Side-chain swaps in a minibinder against a DUF86 domain-containing protein

The target, a DUF86 domain-containing protein, had the sequence: MIESDAIRLRHMLDAAQRAMSFAARRSREDLDKDEMLTLSLVKCIEIIGEAATKVSDECQKTNPGIPWDDIIGMRNRLIHAYFDINRDIVWSTITEDLPSLVAELKAVLPDESEQQT

The starting minibinder, 91 residues long, had the sequence: SSRRFTEAEIRERRRLFERIYRDALENARRRGIRLSGELRRLIEELVELAAQVAFSAMGLRFLWGVVTDGEEEEAEELAREHIARARRLRQ

Here is the predicted structure of the unmutated complex.
């Protein structure tokens, strides 16, 4: 895996973990009352998708367990639907889809070994 | 070479995708959106096919974003593209 791909995968992982942290101890209903939370979650999804667009084709083909097209498509949809954000989809993406994405990204990235050198 | 899912994995994936579909129907009902018979048929085909292959639940949610925006023609086109992708993954 080339260094630029590892950087992009790390950006995806960090943004996904940040989104999950922002949503921790919160509820779907909080998105109706807290615009800063909602926009922060949307921004995290946007960061994930943008980083995904910059991962090489070879890396994407090598890691088919990561849903590249869907990640990028979700980002593109959220940007175009800025005036009418579907909070149900934002919430379910964060709470139901990101945990498995984090697991896939951790499996690809060298994390504990890299940090201990 | 792609890994095939076990029967137990397919059942679990089918339950997940069916739940996403039901939740999306409820969301559409709350927003006053009625799905055409053709769009319903395409999505039900996609749910069944996607459970058998490495198709992401996020892909189904992406489609629901288009559906809940009320863009029926775009939603049908995307559903057909998703079905084609799932068929390629099966082959």
């Amino acid at each position: 895996m080339i260094e630029s791909d590892a950087i992009r995968l790390r950006h995806m992982l960090d943004a996904a973990q940040r989104a999950m942290s922002f949503a921790a101890r919160r509820s779907r209903e909080d998105l109706d009352k807290d615009e800063m939370l909602t926009l922060s979650l949307v921004k995290c999804i946007e960061i994930i998708g943008e980083a995904a667009t910059k991962v090489s084709d070879e890396c994407q083909k090598t890691n088919p367990g990561i849903p590249w097209d869907d990640i990028i498509g979700m980002r593109n949809r959220l940007i175009h639907a800025y005036f009418d954000i579907n909070r149900d989809i934002v919430w379910s993406t964060i709470t139901e889809d990101l945990p498995s994405l984090v697991a896939e990204l951790k499996a690809v990235l060298p994390d504990e070994s890299e940090q201990q050198t | 070479s792609s890994r095939r899912f076990t029967e137990a994995e397919i059942r679990e994936r089918r339950r997940l995708f069916e739940r996403i579909y039901r939740d999306a129907l409820e969301n559409a009902r709350r927003r006053g959106i009625r799905l055409s018979g053709e769009l319903r048929r395409l999505i039900e085909e996609l749910v069944e096919l996607a459970a058998q292959v490495a198709f992401s639940a996020m892909g189904l949610r992406f489609l629901w974003g288009v559906v809940t925006d009320g863009e029926e023609e775009e939603a049908e086109e995307l559903a057909r593209e998703h079905i084609a992708r799932a068929r390629r993954l099966r082959q």

The site on the target was largely helical and strongly acidic. It included D69, D70, D84, D88, E96 and D97, nonpolar patches around P67, I71, M74 and I89, and the basic R77. The binder met it with helices 1, 3 and 4. All structures and outcomes here were predicted by computer, and none was measured. Each design was made from the best design so far and compared with it.

The first swap was G59->L, in binder helix 3, where the glycine backbone hydrogen-bonded to target D70. When modeled, it appeared to impair binding severely. No reliable pose emerged, probably because so close an approach left no room for leucine.

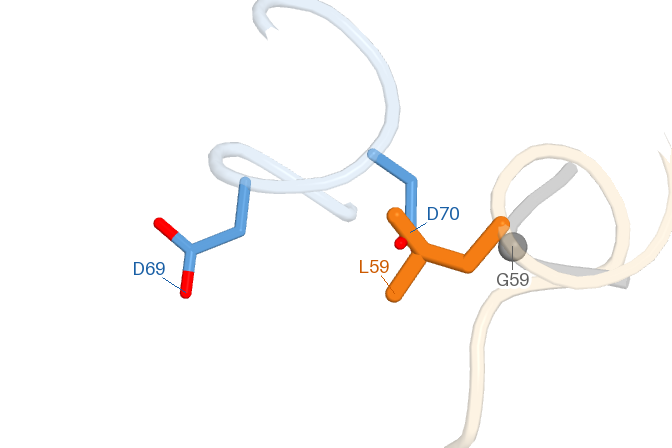
G59->L laid onto the earlier pose near target D69 and D70, with the old side chain gray, the new one orange and target residues blue. The close-ups each come from a single predicted structure, whose polar contacts are dashed; only those that persist from model to model count as bonds in the text.

Binder R30, in helix 1, formed a salt bridge with target D88. Under R30->A, predicted affinity held steady. The alanine made no lasting contact, but binder W64 now packed against target D88 and I89, which may have offset the loss. The swap was not kept.

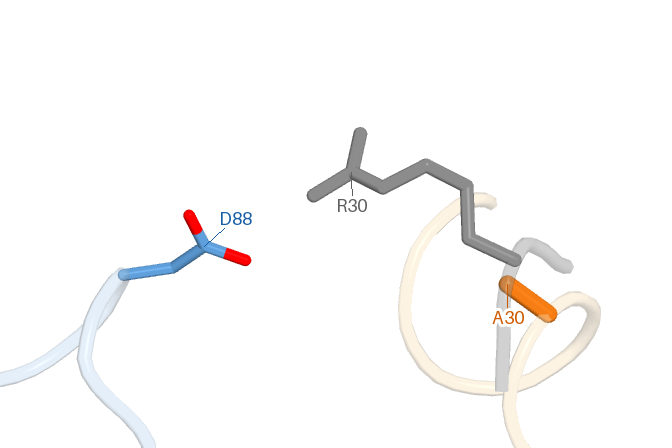
R30->A beside target D88.

M58->R replaced a helix 3 methionine that lay against target D70, I71 and D97. Owing to this swap, the predicted complex weakened sharply, and the binder could not be placed with confidence. Despite the neighboring acids, this spot seemed to need a nonpolar chain against I71.

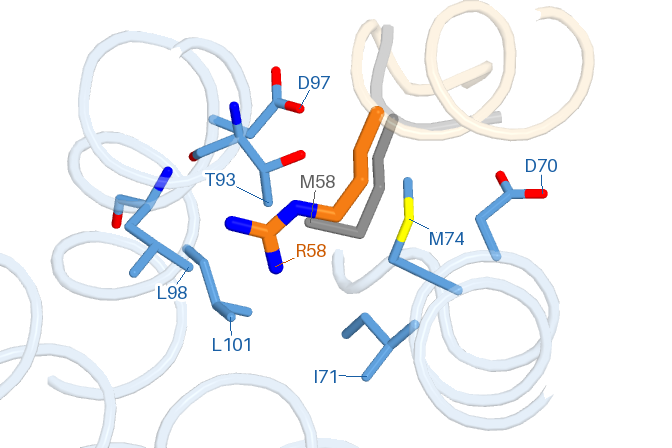
M58->R laid onto the earlier pose among target D70, I71, M74, D97 and their neighbors.

Binder R85, in helix 4, formed a salt bridge with target D70. Once R85->F was introduced, binding was expected to be far weaker. No dependable pose remained, plausibly because an aromatic ring could not replace a positive charge beside the carboxylate.

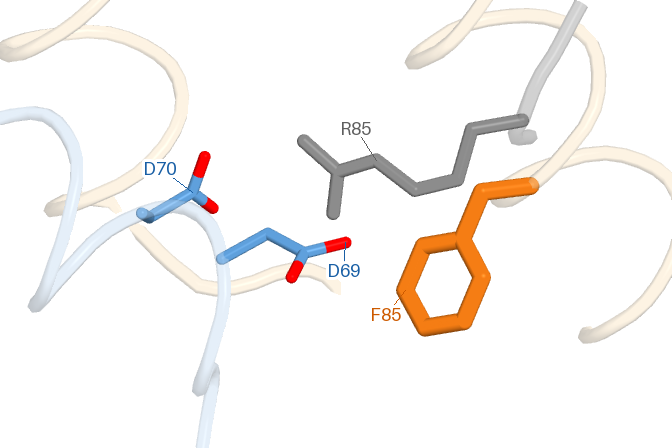
R85->F near target D69 and D70.

F62->K exchanged a helix 3 ring that rested on target G73 and M74. Predicted engagement of the target waned steeply, and the pose became uncertain. Lysine's slender chain may have covered too little of that surface.

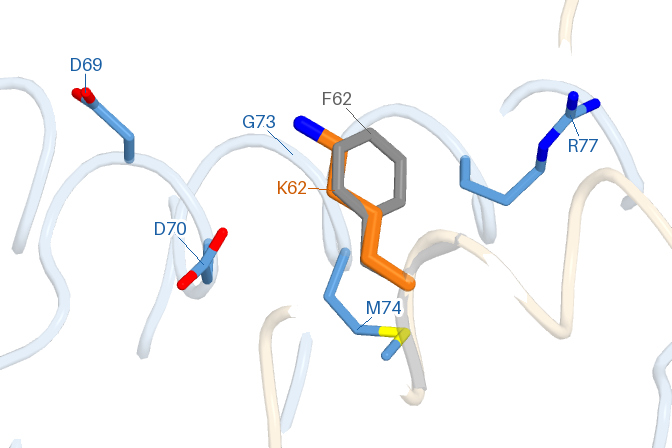
F62->K laid onto the earlier pose near target D70, G73, M74 and R77.

H82->F changed a helix 4 histidine that only grazed target D70. Set against the best design so far, the variant was a stronger predicted binder and was carried forward. Phenylalanine touched D70 just as lightly, so the contacts did not explain the gain.

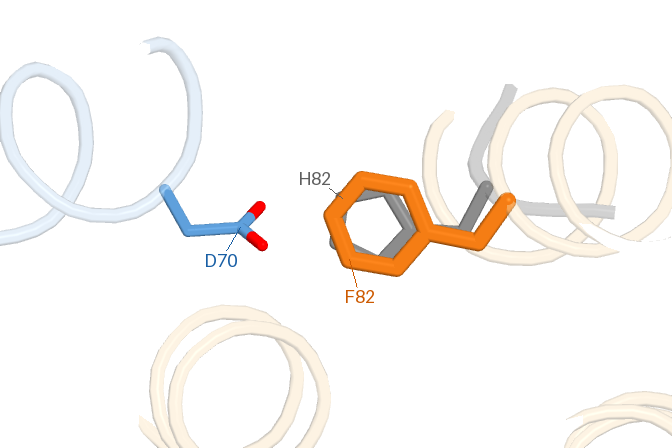
H82->F beside target D70.

G65->P altered a helix 3 glycine in slight contact with target R77 and I89. In the model, it appeared to impair binding greatly, leaving no trustworthy pose. Proline lacks the amide hydrogen needed within a helix and probably distorted this central part of the binding face.

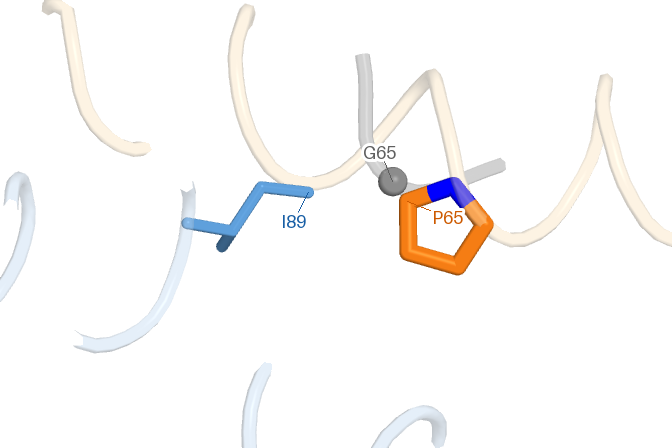
G65->P beside target I89.

Binder R19, in helix 1, formed a salt bridge with target E96. Under R19->N, predicted affinity fell a long way. Asparagine made no steady contact with the target, presumably being too short to reach E96 and lacking the charge to attract it.

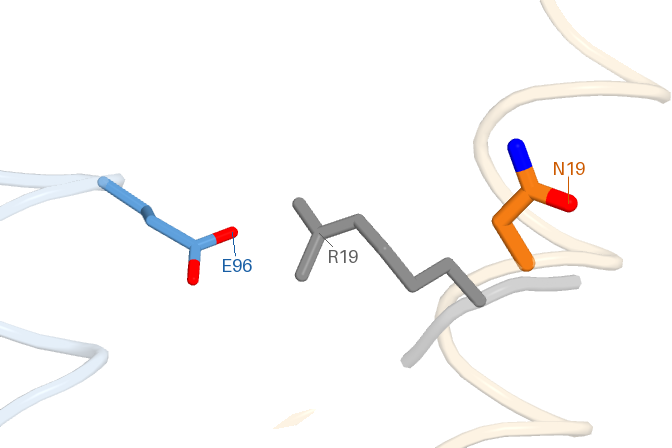
R19->N near target E96.

G59->A added just a methyl group to the binder glycine whose backbone had bonded to target D70. Owing to it, the computed complex weakened drastically and had no reliable pose. Together with the leucine result, this suggested that even the smallest side chain crowded the target.

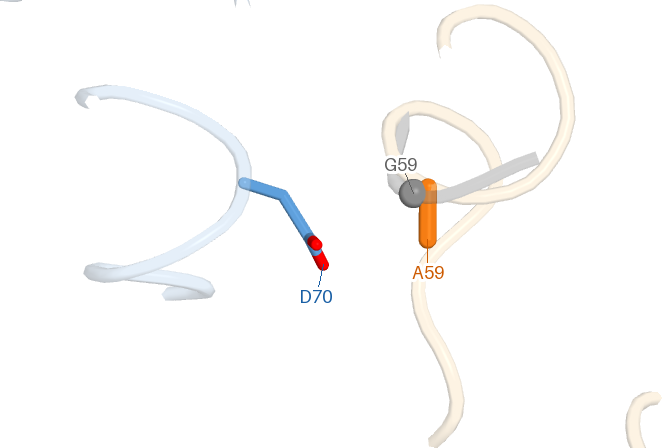
G59->A beside target D70.

G59->Y + V66->W enlarged that same glycine and a helix 3 valine that packed against target R77. With both introduced, binding was expected to be much weaker, and no convincing pose was found. Tyrosine could have sufficed, given the other swaps at position 59, so the effect of tryptophan remained unknown.

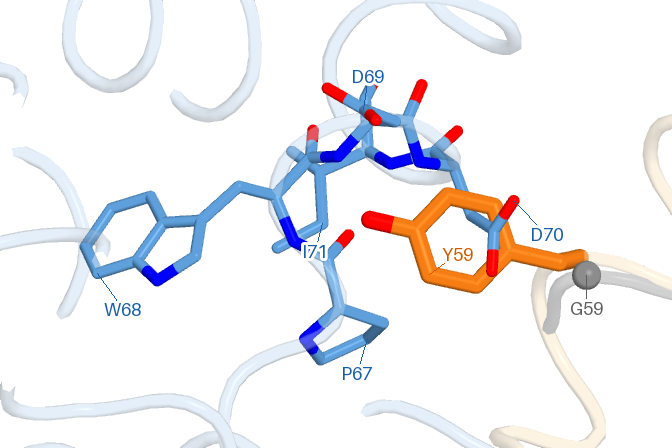
G59->Y laid onto the earlier pose near target P67, W68, D69, D70 and I71.

E38->R + F62->R paired a helix 2 glutamate that had no steady target contact with the helix 3 ring, then lying on target G73, M74 and R77. Predicted engagement intensified, and both swaps were carried forward. Binder R38 still made no lasting contact, while R62 packed against target D70, G73 and M74 and formed a salt bridge with D70. Its flat guanidinium group may have covered the surface much as the ring had, which lysine could not. R38 may instead have helped through overall charge, and neither swap was tested alone.

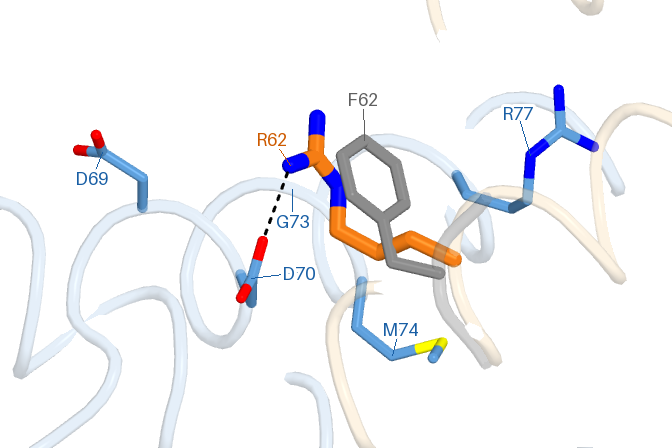
F62->R near target D69, D70, G73, M74 and R77.

M58->N shortened the binder side chain that packed against target D70, I71 and D97. Set against the best design so far, this variant was a far weaker predicted binder, with no secure pose. Like arginine, asparagine probably put a polar group where nonpolar packing was needed.

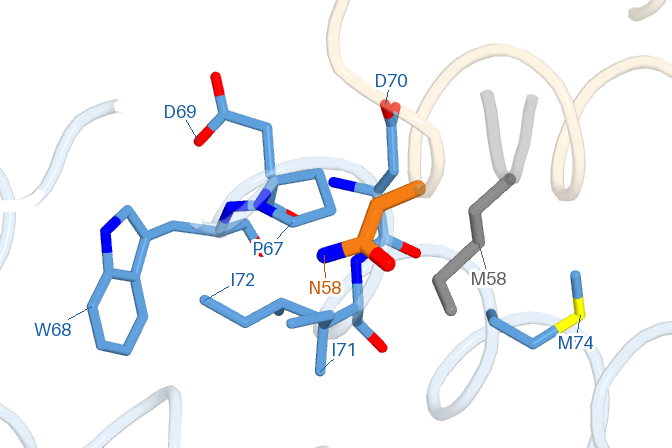
M58->N laid onto the earlier pose near target D70, I71, M74 and their neighbors.

T68->Q lengthened a helix 3 residue that hydrogen-bonded to target N86. As modeled, it appeared to impair binding heavily. Glutamine kept that bond and binder D69 gained packing against target R77, but binder W64 lost its contact with target I89. The longer chain may have shifted the local fit, although these small changes hardly accounted for so large a loss.

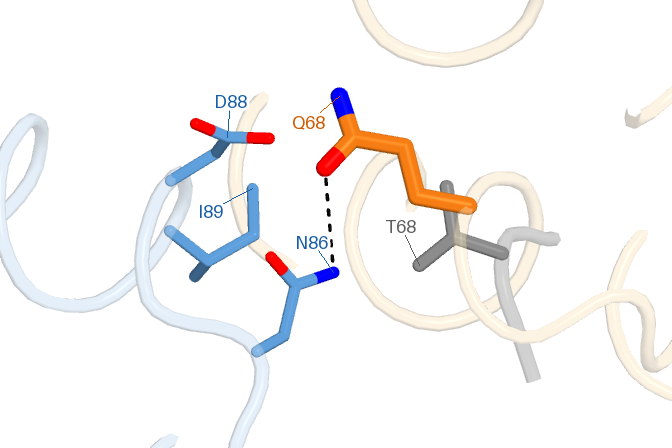
T68->Q near target N86, D88 and I89.

Binder E81, in helix 4, had no lasting contact with the target. Under E81->R, predicted affinity rose, and the swap was carried forward. Arginine made no steady contact either, so any explanation was indirect. Reversing the charge may have eased long-range repulsion from the acidic site.

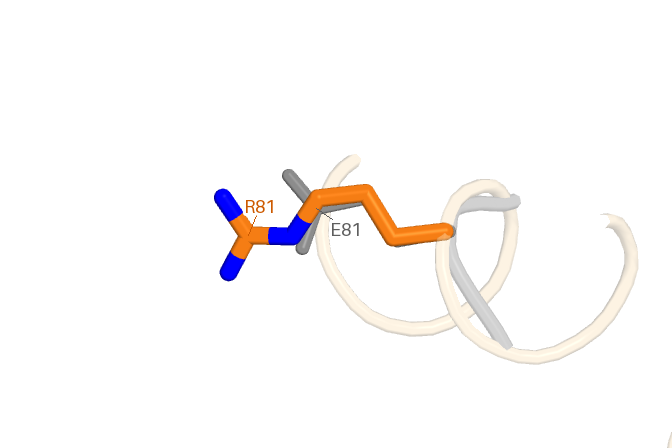
E81->R, with no target residue close enough to be drawn.

Binder R31, in helix 1, formed a salt bridge with target D84. Owing to R31->A, the predicted complex weakened greatly. Alanine had no steady target contact, and binder R61 lost its hydrogen bond to target S92, although the G59 backbone bond to target D70 reappeared. Unlike its neighbor R30, R31 seemed to be an anchor whose loss was not compensated.

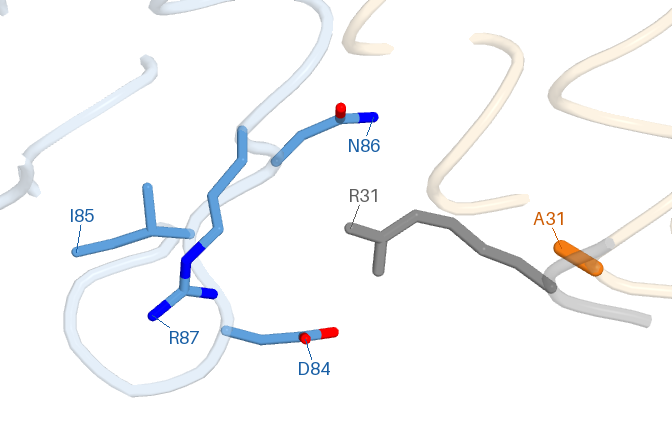
R31->A near target D84, I85, N86 and R87.

M58->F put a ring in place of the binder methionine lying against target D70, I71 and D97. With it introduced, binding was expected to be far weaker, and the pose was again unreliable. Nonpolar character alone was apparently insufficient, and methionine's narrow, flexible shape probably mattered too.

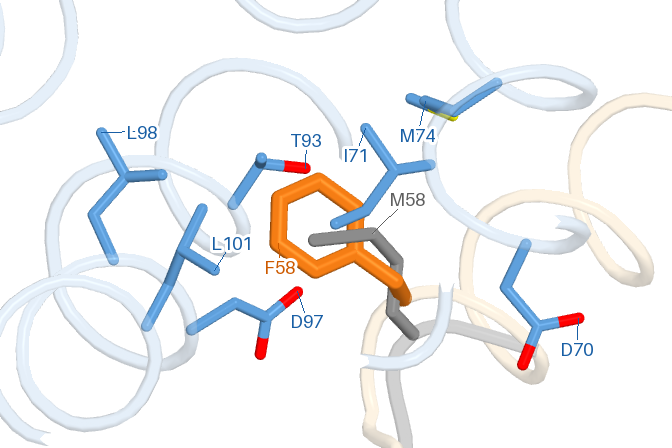
M58->F near target D70, I71, M74, D97 and their neighbors.

A24->M enlarged a helix 1 alanine that had no steady target contact. Predicted engagement of the target intensified, and the swap was kept. Methionine made no lasting contact either. It may have improved packing within the binder, but the interface offered no explanation.

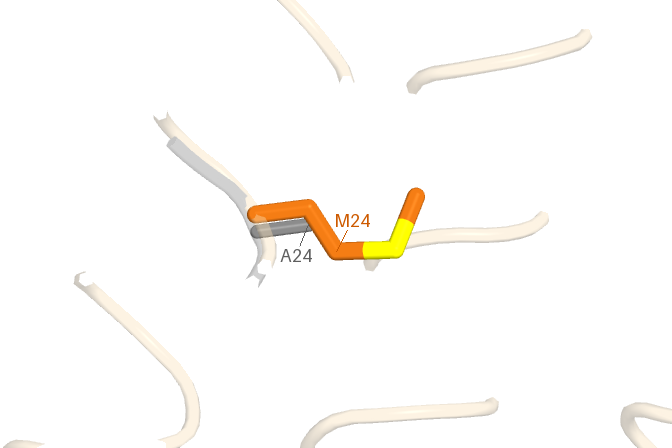
A24->M, with no target residue close enough to be drawn.

The best design overall carried A24->M + E38->R + F62->R + E81->R + H82->F. It had a confidently modeled interface and was predicted to bind far better than the starting design.

Its sequence was: SSRRFTEAEIRERRRLFERIYRDMLENARRRGIRLSGRLRRLIEELVELAAQVAFSAMGLRRLWGVVTDGEEEEAEELARRFIARARRLRQ

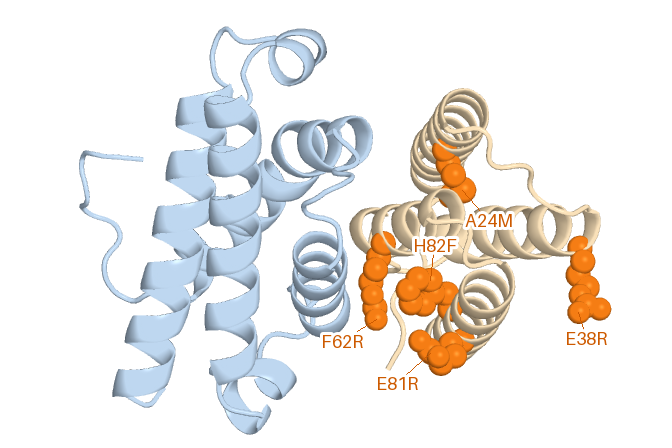
The final complex, with the target pale blue, the binder pale orange and the side chains that differ from the start shown as orange spheres.

Overall, the predictions favored a binder that met the target's acids with arginines around a closely fitted helix 3. Binder R19, R31 and R85, paired with target E96, D84 and D70 respectively, were each costly to replace, whereas R30 was dispensable. Binder R61 bridged target E96 and D97, and binder D69 and E74 paired with target R77, but these positions were never varied. Within helix 3, the predictions favored flexible, nonpolar methionine at 58, glycine at 59, glycine over proline at 65, and threonine over glutamine at 68. Position 62 appeared to suit a flat-ended side chain, either phenylalanine or, alongside R38, arginine.

The predictions argued against any added bulk at binder position 59, polar or aromatic residues at 58, lysine at 62, proline within the binding helix and removal of the anchoring arginines. With those features preserved, they favored M24, R81 and F82, which had little or no target contact, suggesting that the binder's overall charge and internal packing also counted.